# Edits to a nanobody against a bacterial nucleotidyltransferase domain

The target is a bacterial nucleotidyltransferase domain-containing protein. The site lies mainly on a helix near its N terminus and a strand near its C terminus.

Target sequence: MKPDSPTIAELVQRIVAVANPVRIILFGSAAREEMTPDSDLDVLVVVPEGQHRRRTAGKIYMNLIGFGTPVDVVVATEDDLQRYGDNFSLVYYPVLREGKEVYAAS

The binder is a 120-residue nanobody (VHH), with this starting sequence: EVQLVESGGGLVQAGGSLRLSCAASGFTVSDYYMYWYRQAPGKEREWVAAIASDGRTNYADSVKGRFTISRDNSKNTVYLQMNSLKPEDTAVYYCNVLRYNSSGVLVAYWGQGTQVTVSS

A model of the two together, with the target as the first chain:
Amino acid sequence: MKPDSPTIAELVQRIVAVANPVRIILFGSAAREEMTPDSDLDVLVVVPEGQHRRRTAGKIYMNLIGFGTPVDVVVATEDDLQRYGDNFSLVYYPVLREGKEVYAAS
Amino acid sequence: EVQLVESGGGLVQAGGSLRLSCAASGFTVSDYYMYWYRQAPGKEREWVAAIASDGRTNYADSVKGRFTISRDNSKNTVYLQMNSLKPEDTAVYYCNVLRYNSSGVLVAYWGQGTQVTVSS
């Protein structure tokens, strides 16, 4: 089966090239299929426990230089999702309810 | 069927060199990012290096300047040249590629791995 977008496949490959995600979840307008040419790509990158979220996000943003589409990256652990996923005021709430998984480590 | 077969591992003294190979079948290596990972006993699998479809390369900080990822498209093979090896480089080394599954999700496909042992 072919990907929905070569852009999403390139994004995933760039993230995996510098991080060790368990899974990657697309959310926001891309997940709702409401993208316009000016839309950002919003992604949650789920990493193993113990990884430094801010440092990991920094490595990802560095490898997205020249990607061609603005990307908003949120890095979280599974524990973050368990603890905060039901808080409607936080980013995890809509991600867990309307996000589309685009990568799984297996 | 996607297959990845790593080879070239072995026992080497610290300071030595090894070249690992990842022979691929079922897809063309130059169409995809190709990755090297390693896993030491009792530790999580760790990313080591990547080569993009357009040839750009990236390395983990722990191996920069010592390891070089490359590929030979005519042999459908990716390489990891490992120089100045240290005991902490001891691990099983795996290559992988991301492929879509039937649900349209990118999933890693792994080789069987090749053992690298660096003695002090």

Numbering is sequential along each chain and follows no antibody scheme. All structures and binding outcomes are computational estimates, and none has been measured.

In the starting design, binder Tyr33 (CDR1) and Leu98 (CDR3) rest against target Gln13, and framework Trp47 meets target Ala17. In CDR3, Val105 and Leu106 run along the target strand, and Val107 touches target Ser106. Each variant is made from and compared with the template, meaning the best design so far.

## Y33F/S102G

The predicted verdict on Y33F/S102G is weaker binding. Binder Tyr33 loses its hydroxyl, while Ser102, which has no stable contact, becomes a flexible glycine. The variant cannot be placed reliably on the target, so lost polarity and a looser CDR3 are both possible causes. The template is unchanged.

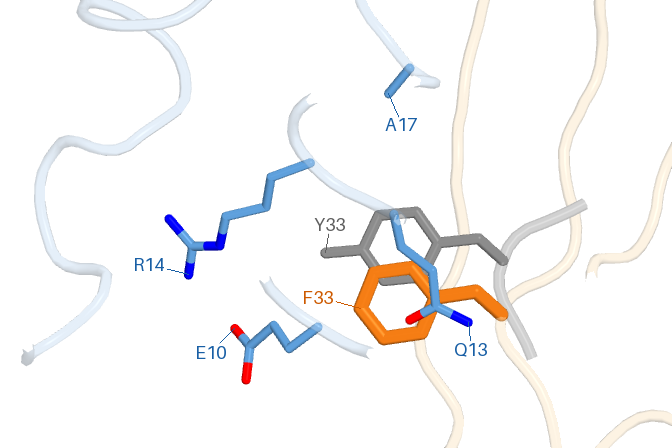
Y33F is shown by target Glu10, Gln13, Arg14 and Ala17, with the old side chain gray, the new one orange and target residues blue. In every panel, a dashed line is a polar contact in that particular model; the text goes by what most predictions agree on, which may be fewer bonds.

## R56Y/T57P

According to the model, R56Y/T57P likely enhances binding. Neither CDR2 position holds a steady contact before or after. Elsewhere, binder Asn58 gains contact with target Val18, binder Asp61 forms a salt bridge with target Lys59, and binder Tyr100 hydrogen-bonds to target Ser5, while binder Val107 leaves target Ser106. The effect appears indirect, perhaps through proline restricting the backbone, although the edits are not separated. This variant becomes the template.

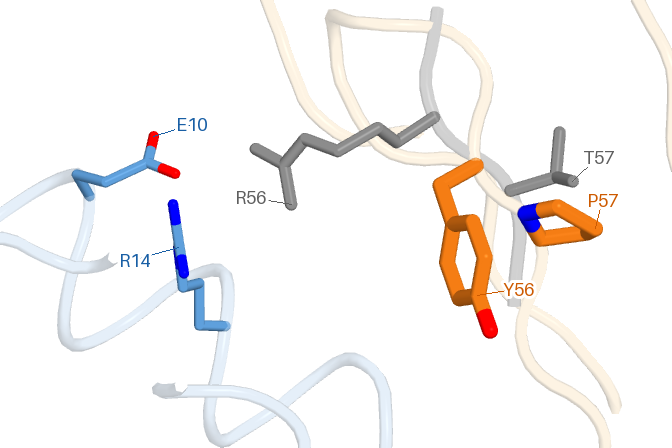
R56Y/T57P is shown with target Glu10 and Arg14.

## Y35W/L98F

The Y35W/L98F variant is predicted to engage the target far less strongly than the template. There, binder Tyr35 hydrogen-bonds to the backbone of target Gln13 and covers target Val16 and Ala17, while binder Leu98 meets target Val16 and Tyr103. Larger rings may crowd this shared patch, but no dependable pose emerges. Neither edit is kept.

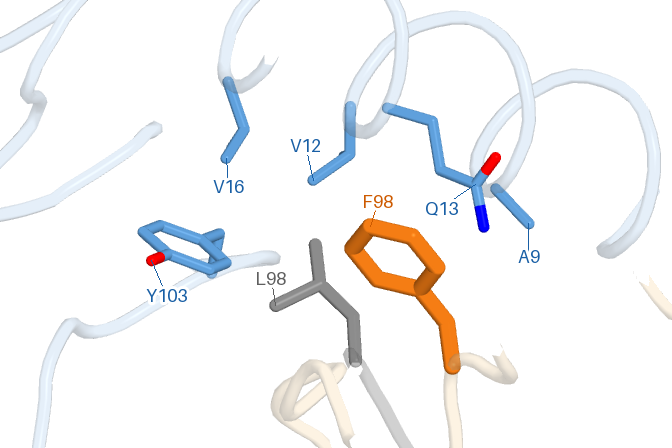
L98F is shown with target Val12, Gln13, Val16 and Tyr103.

## Y35S/L98I

For Y35S/L98I, computed binding is much worse, and the template stays. The binder's placement is uncertain. Serine is probably too short to reach the target backbone as Tyr35 does, and isoleucine, which branches closer to the main chain than leucine, may fit target Val16 and Tyr103 less well.

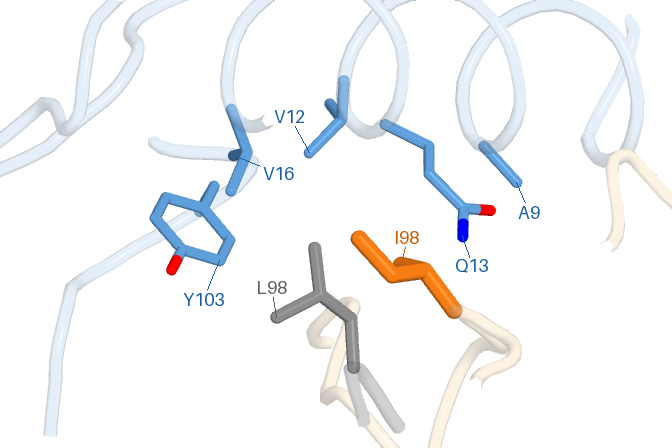
L98I is shown with target Val12, Gln13, Val16 and Tyr103.

## Y33L/A50M

The model indicates that Y33L/A50M greatly diminishes binding, leaving no well-defined complex. In the template, binder Tyr33 hydrogen-bonds to target Glu10 and lies across target Glu10, Gln13, Arg14 and Ala17. Binder Ala50 also sits against target Ala17. Leucine lacks the ring and hydroxyl, and methionine may need more room than is available. Both edits are dropped.

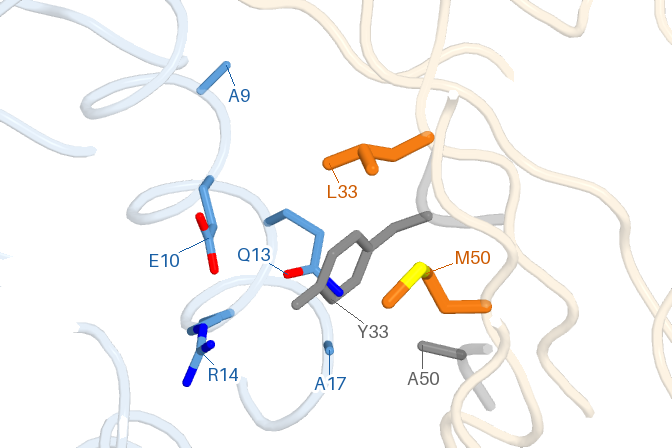
Y33L/A50M is shown with target Glu10, Gln13, Arg14 and Ala17.

## Y33S/Y100Q

The Y33S/Y100Q variant is expected to bind far less strongly than the template, which is retained. Serine cannot span the helix surface that binder Tyr33 covers, and glutamine may not reproduce the hydrogen bonds from binder Tyr100 to the side chain and backbone of target Ser5. Without a reliable pose, both explanations are tentative.

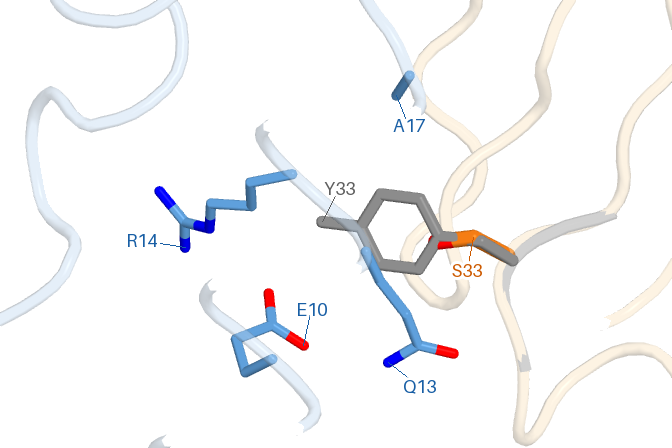
Y33S is laid onto the template's pose beside target Glu10, Gln13, Arg14 and Ala17.

## Y100L/V107T

The computed verdict on Y100L/V107T is a large loss of binding, with no settled placement. Leucine's side chain cannot hydrogen-bond to target Ser5 as binder Tyr100 does. Binder Val107 only grazes target Ala104, though making it polar could also contribute. The template stands.

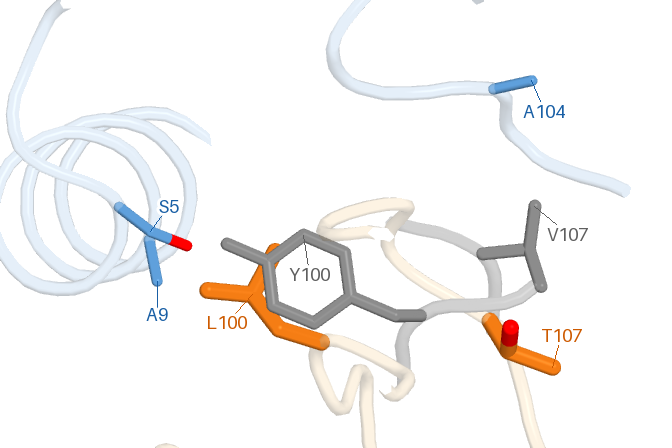
Y100L/V107T is laid onto the template's pose beside target Ser5, Ala9 and Ala104.

## N58L/A108Y

By the model's estimate, N58L/A108Y sharply reduces binding, and it is set aside. In the template, binder Asn58 rests on target Val18, and binder Ala108 just brushes target Ala104. Leucine might seem a good partner for valine, but its shape or the bulk of the new tyrosine may disturb the fit. The complex is too uncertain to tell which.

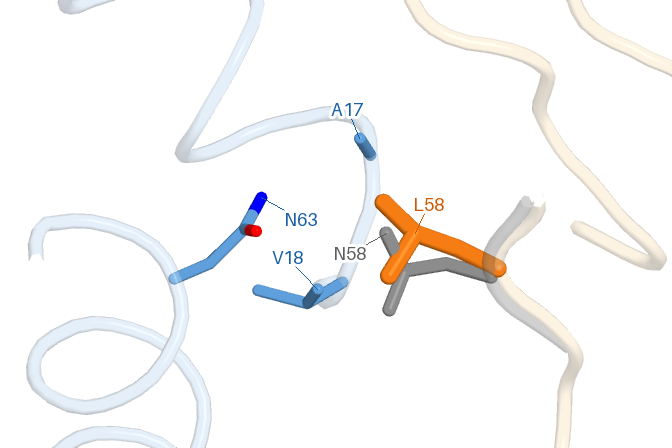
N58L is laid onto the template's pose beside target Ala17, Val18 and Asn63.

## V29I/Y100W

The V29I/Y100W variant is predicted to engage the target more strongly than the template and replaces it. Binder Trp100 trades tyrosine's hydrogen bonds for packing against target Ser5, Ile8 and Ala9, and its broad indole plausibly suits this partly nonpolar end of the helix. Binder position 29 makes no lasting contact either way, but could influence the shape of CDR1. The gain comes despite binder Trp47 losing a contact with target Val18 and binder Asp61 losing its salt bridge.

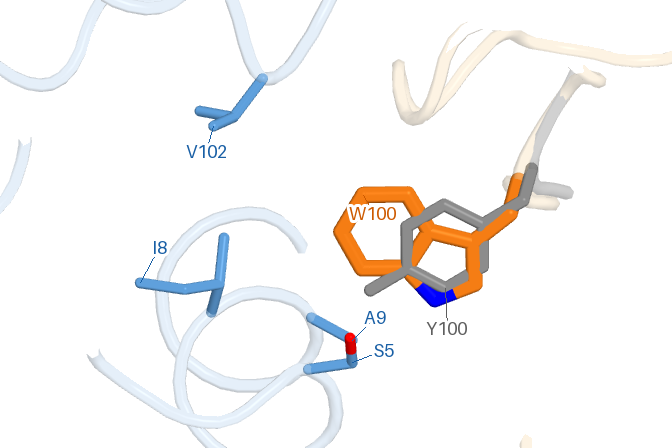
Y100W is shown with target Ser5, Ile8, Ala9 and Val102.

## Y35L/L98D

With Y35L/L98D, predicted binding worsens greatly, and no credible pose is found. Leucine at binder position 35 cannot keep the hydrogen bond to the backbone of target Gln13. Aspartate would put a charge where binder Leu98 nestles among target Gln13, Val16 and Tyr103, probably at a high cost in shedding water. Neither edit carries forward.

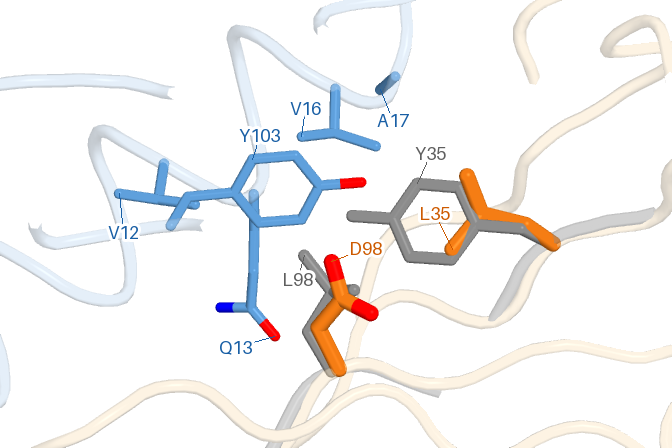
Y35L/L98D is laid onto the template's pose beside target Gln13, Val16, Ala17 and Tyr103.

## W100H/V105K

The model suggests that W100H/V105K severely weakens binding, so the template is kept. Histidine offers target Ile8 and Ala9 less nonpolar surface than tryptophan. Binder Val105 lies along target Glu101, Val102 and Tyr103, where a compact side chain that favors strands probably helps. Lysine could in principle pair with that glutamate, but there is no trustworthy pose to support this.

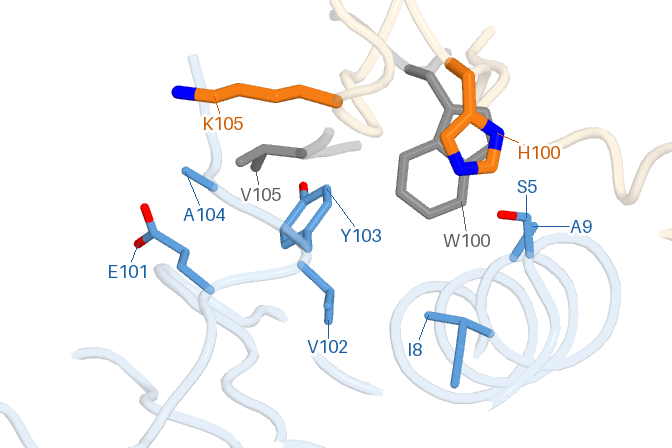
W100H/V105K is shown with target Ser5, Ile8, Ala9 and Glu101 through Ala104.

## P57T/W100Y

The P57T/W100Y variant is computed to bind far less strongly than the template, with an unresolved placement. Both edits restore starting residues, removing the indole that covers target Ser5, Ile8 and Ala9 and a proline with no steady contact. At least one of binder Pro57 and Trp100 therefore appears important, and the template keeps both.

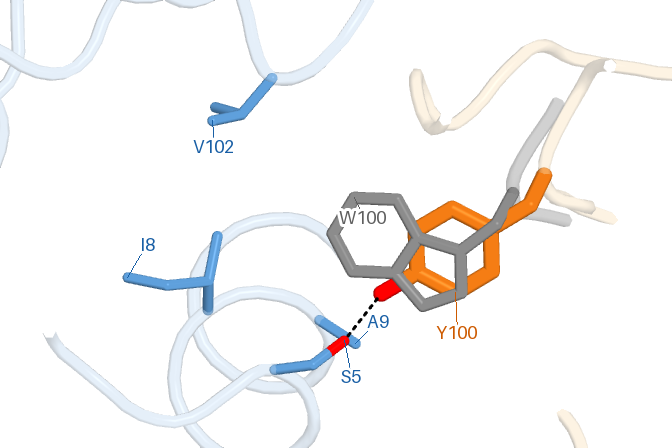
W100Y is shown with target Ser5, Ile8, Ala9 and Val102.

## Y33Q/Y35T

The modelled verdict on Y33Q/Y35T is much weaker binding, and the variant is discarded. Binder Gln33 hydrogen-bonds to target Gln13 but loses tyrosine's broad packing and its bond to target Glu10. Binder Thr35 scarcely reaches target Gln13. Binder Ala50, Asn58 and Leu98 also lose contact with target Ala17, Val18 and Val16, respectively, suggesting that the tyrosine pair helps seat the surrounding surface.

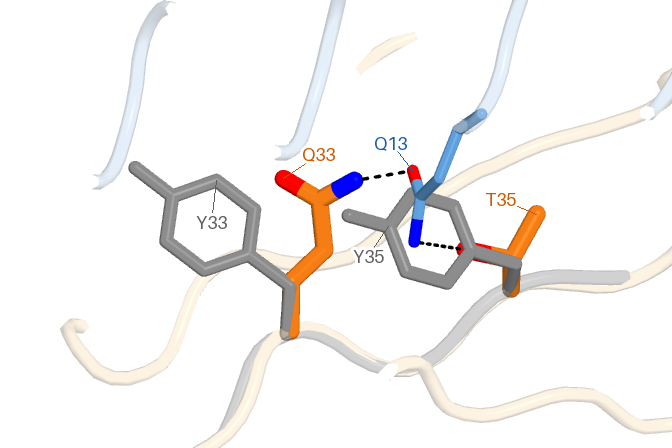
Y33Q/Y35T is shown by target Gln13, with the template laid onto the new pose.

## Y33L/L106N

From the prediction, Y33L/L106N likely diminishes binding by a wide margin, and no clear pose remains. Binder Leu106 bridges the two parts of the site: its side chain touches target Ala9 and Val12, and its backbone hydrogen-bonds to that of target Val102 and Ala104. Asparagine could keep the backbone bonds but probably suits the nonpolar patch poorly. Losing the binder's Tyr33 ring may matter as much. The template is unchanged.

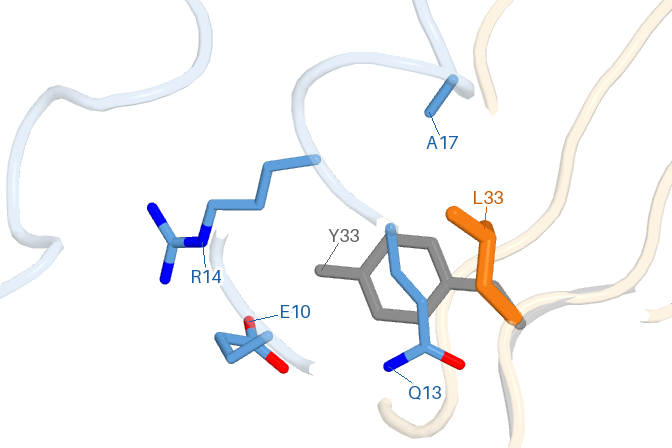
Y33L is laid onto the template's pose beside target Glu10, Gln13, Arg14 and Ala17.

## Y32L/Y33E

The Y32L/Y33E variant is predicted to engage the target far more weakly than the template and is not adopted. Binder Tyr32 only skims target Gln13, whereas Tyr33 is central, and neither replacement holds a contact. The glutamate may be repelled by target Glu10. The binder shifts, and its Tyr35 now leans on target Gln13, giving up the backbone hydrogen bond and target Val16 and Ala17. Binder Tyr37 reaches target Ala17 and binder Glu44 forms a salt bridge with target Lys59, but these do not compensate.

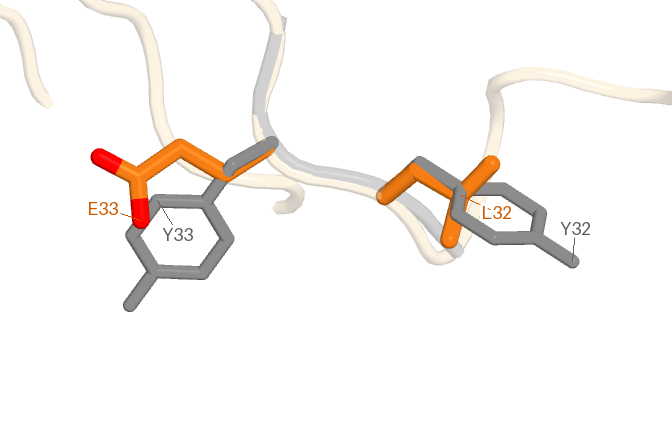
Y32L/Y33E is shown with the template laid onto the new pose and no target residue near enough to draw.

## A50R/A108Y

For A50R/A108Y, expected binding falls steeply, and the template stays. A long, charged arginine probably cannot fit where binder Ala50 meets target Ala17, although the pose is too doubtful to confirm this. A108Y again adds bulk near target Ala104, but it is not tested alone, so its share is unknown.

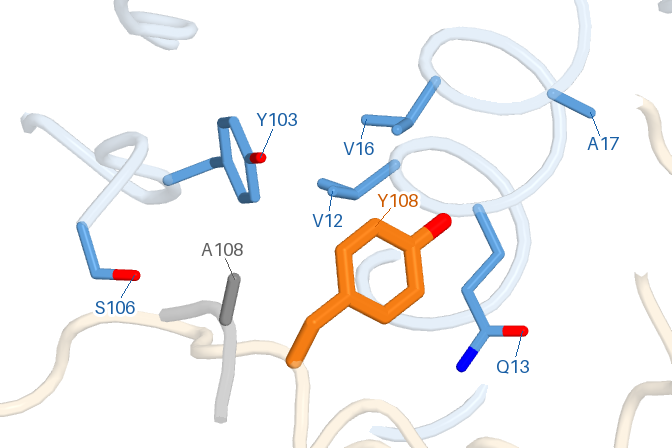
A108Y is shown with target Val12, Gln13, Val16, Tyr103 and Ser106.

## Y32R/Y56R

According to the model, Y32R/Y56R likely enhances binding, and it becomes the template. Binder Arg32 touches target Gln13 as lightly as tyrosine does. Binder position 56, previously without steady contact, now puts a positive charge near target Arg14, which would normally be unfavorable. The contacts do not explain this gain.

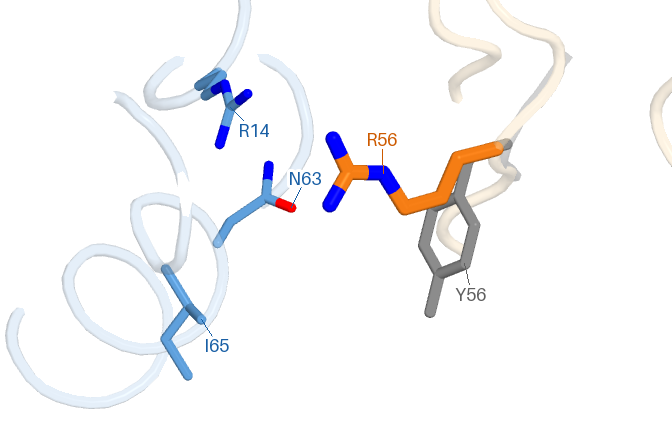
Y56R is shown with target Arg14, Asn63 and Ile65.

## The final design and what the target favors

The best design carries V29I/Y32R/T57P/Y100W, with binder position 56 back to its original arginine. It is predicted to bind far better than the starting design, and its interface is modelled with confidence.

Final sequence: EVQLVESGGGLVQAGGSLRLSCAASGFTISDRYMYWYRQAPGKEREWVAAIASDGRPNYADSVKGRFTISRDNSKNTVYLQMNSLKPEDTAVYYCNVLRWNSSGVLVAYWGQGTQVTVSS

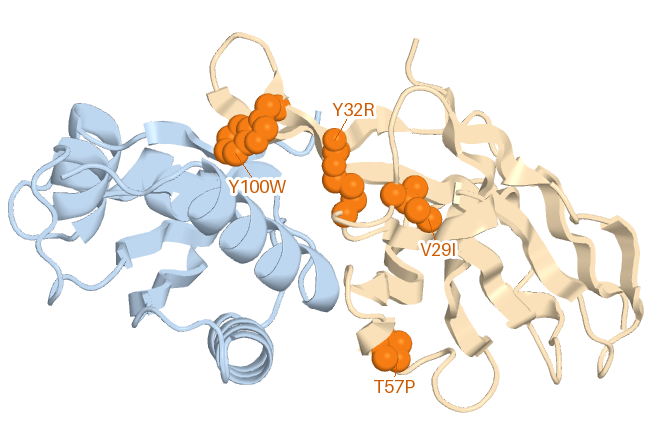
The final complex is shown with the target pale blue, the binder pale orange and side chains that differ from the start as orange spheres.

The predictions favor a binder that covers the target helix with aromatic and nonpolar side chains while pairing with the neighboring strand. Tyrosines at binder positions 33 and 35 supply both broad packing and hydrogen bonds, and tryptophan at 100 covers the start of the helix. Binder Leu98, Val105 and Leu106 provide medium-sized nonpolar side chains, with Leu106 adding backbone hydrogen bonds. Binder Trp47, a small Ala50 and Asn58 complete the surface around target Ala17 and Val18. Binder Ile29, Arg32 and Pro57 accompany predicted gains with little or no contact, and their individual roles remain unresolved.

Because the edits come in pairs, advice on single positions is inferred. On that basis, the predictions argue against replacing the binder's Tyr33 or Tyr35, enlarging Ala50 or Ala108, reshaping Leu98, or putting polar or charged side chains at positions 98, 105 and 106.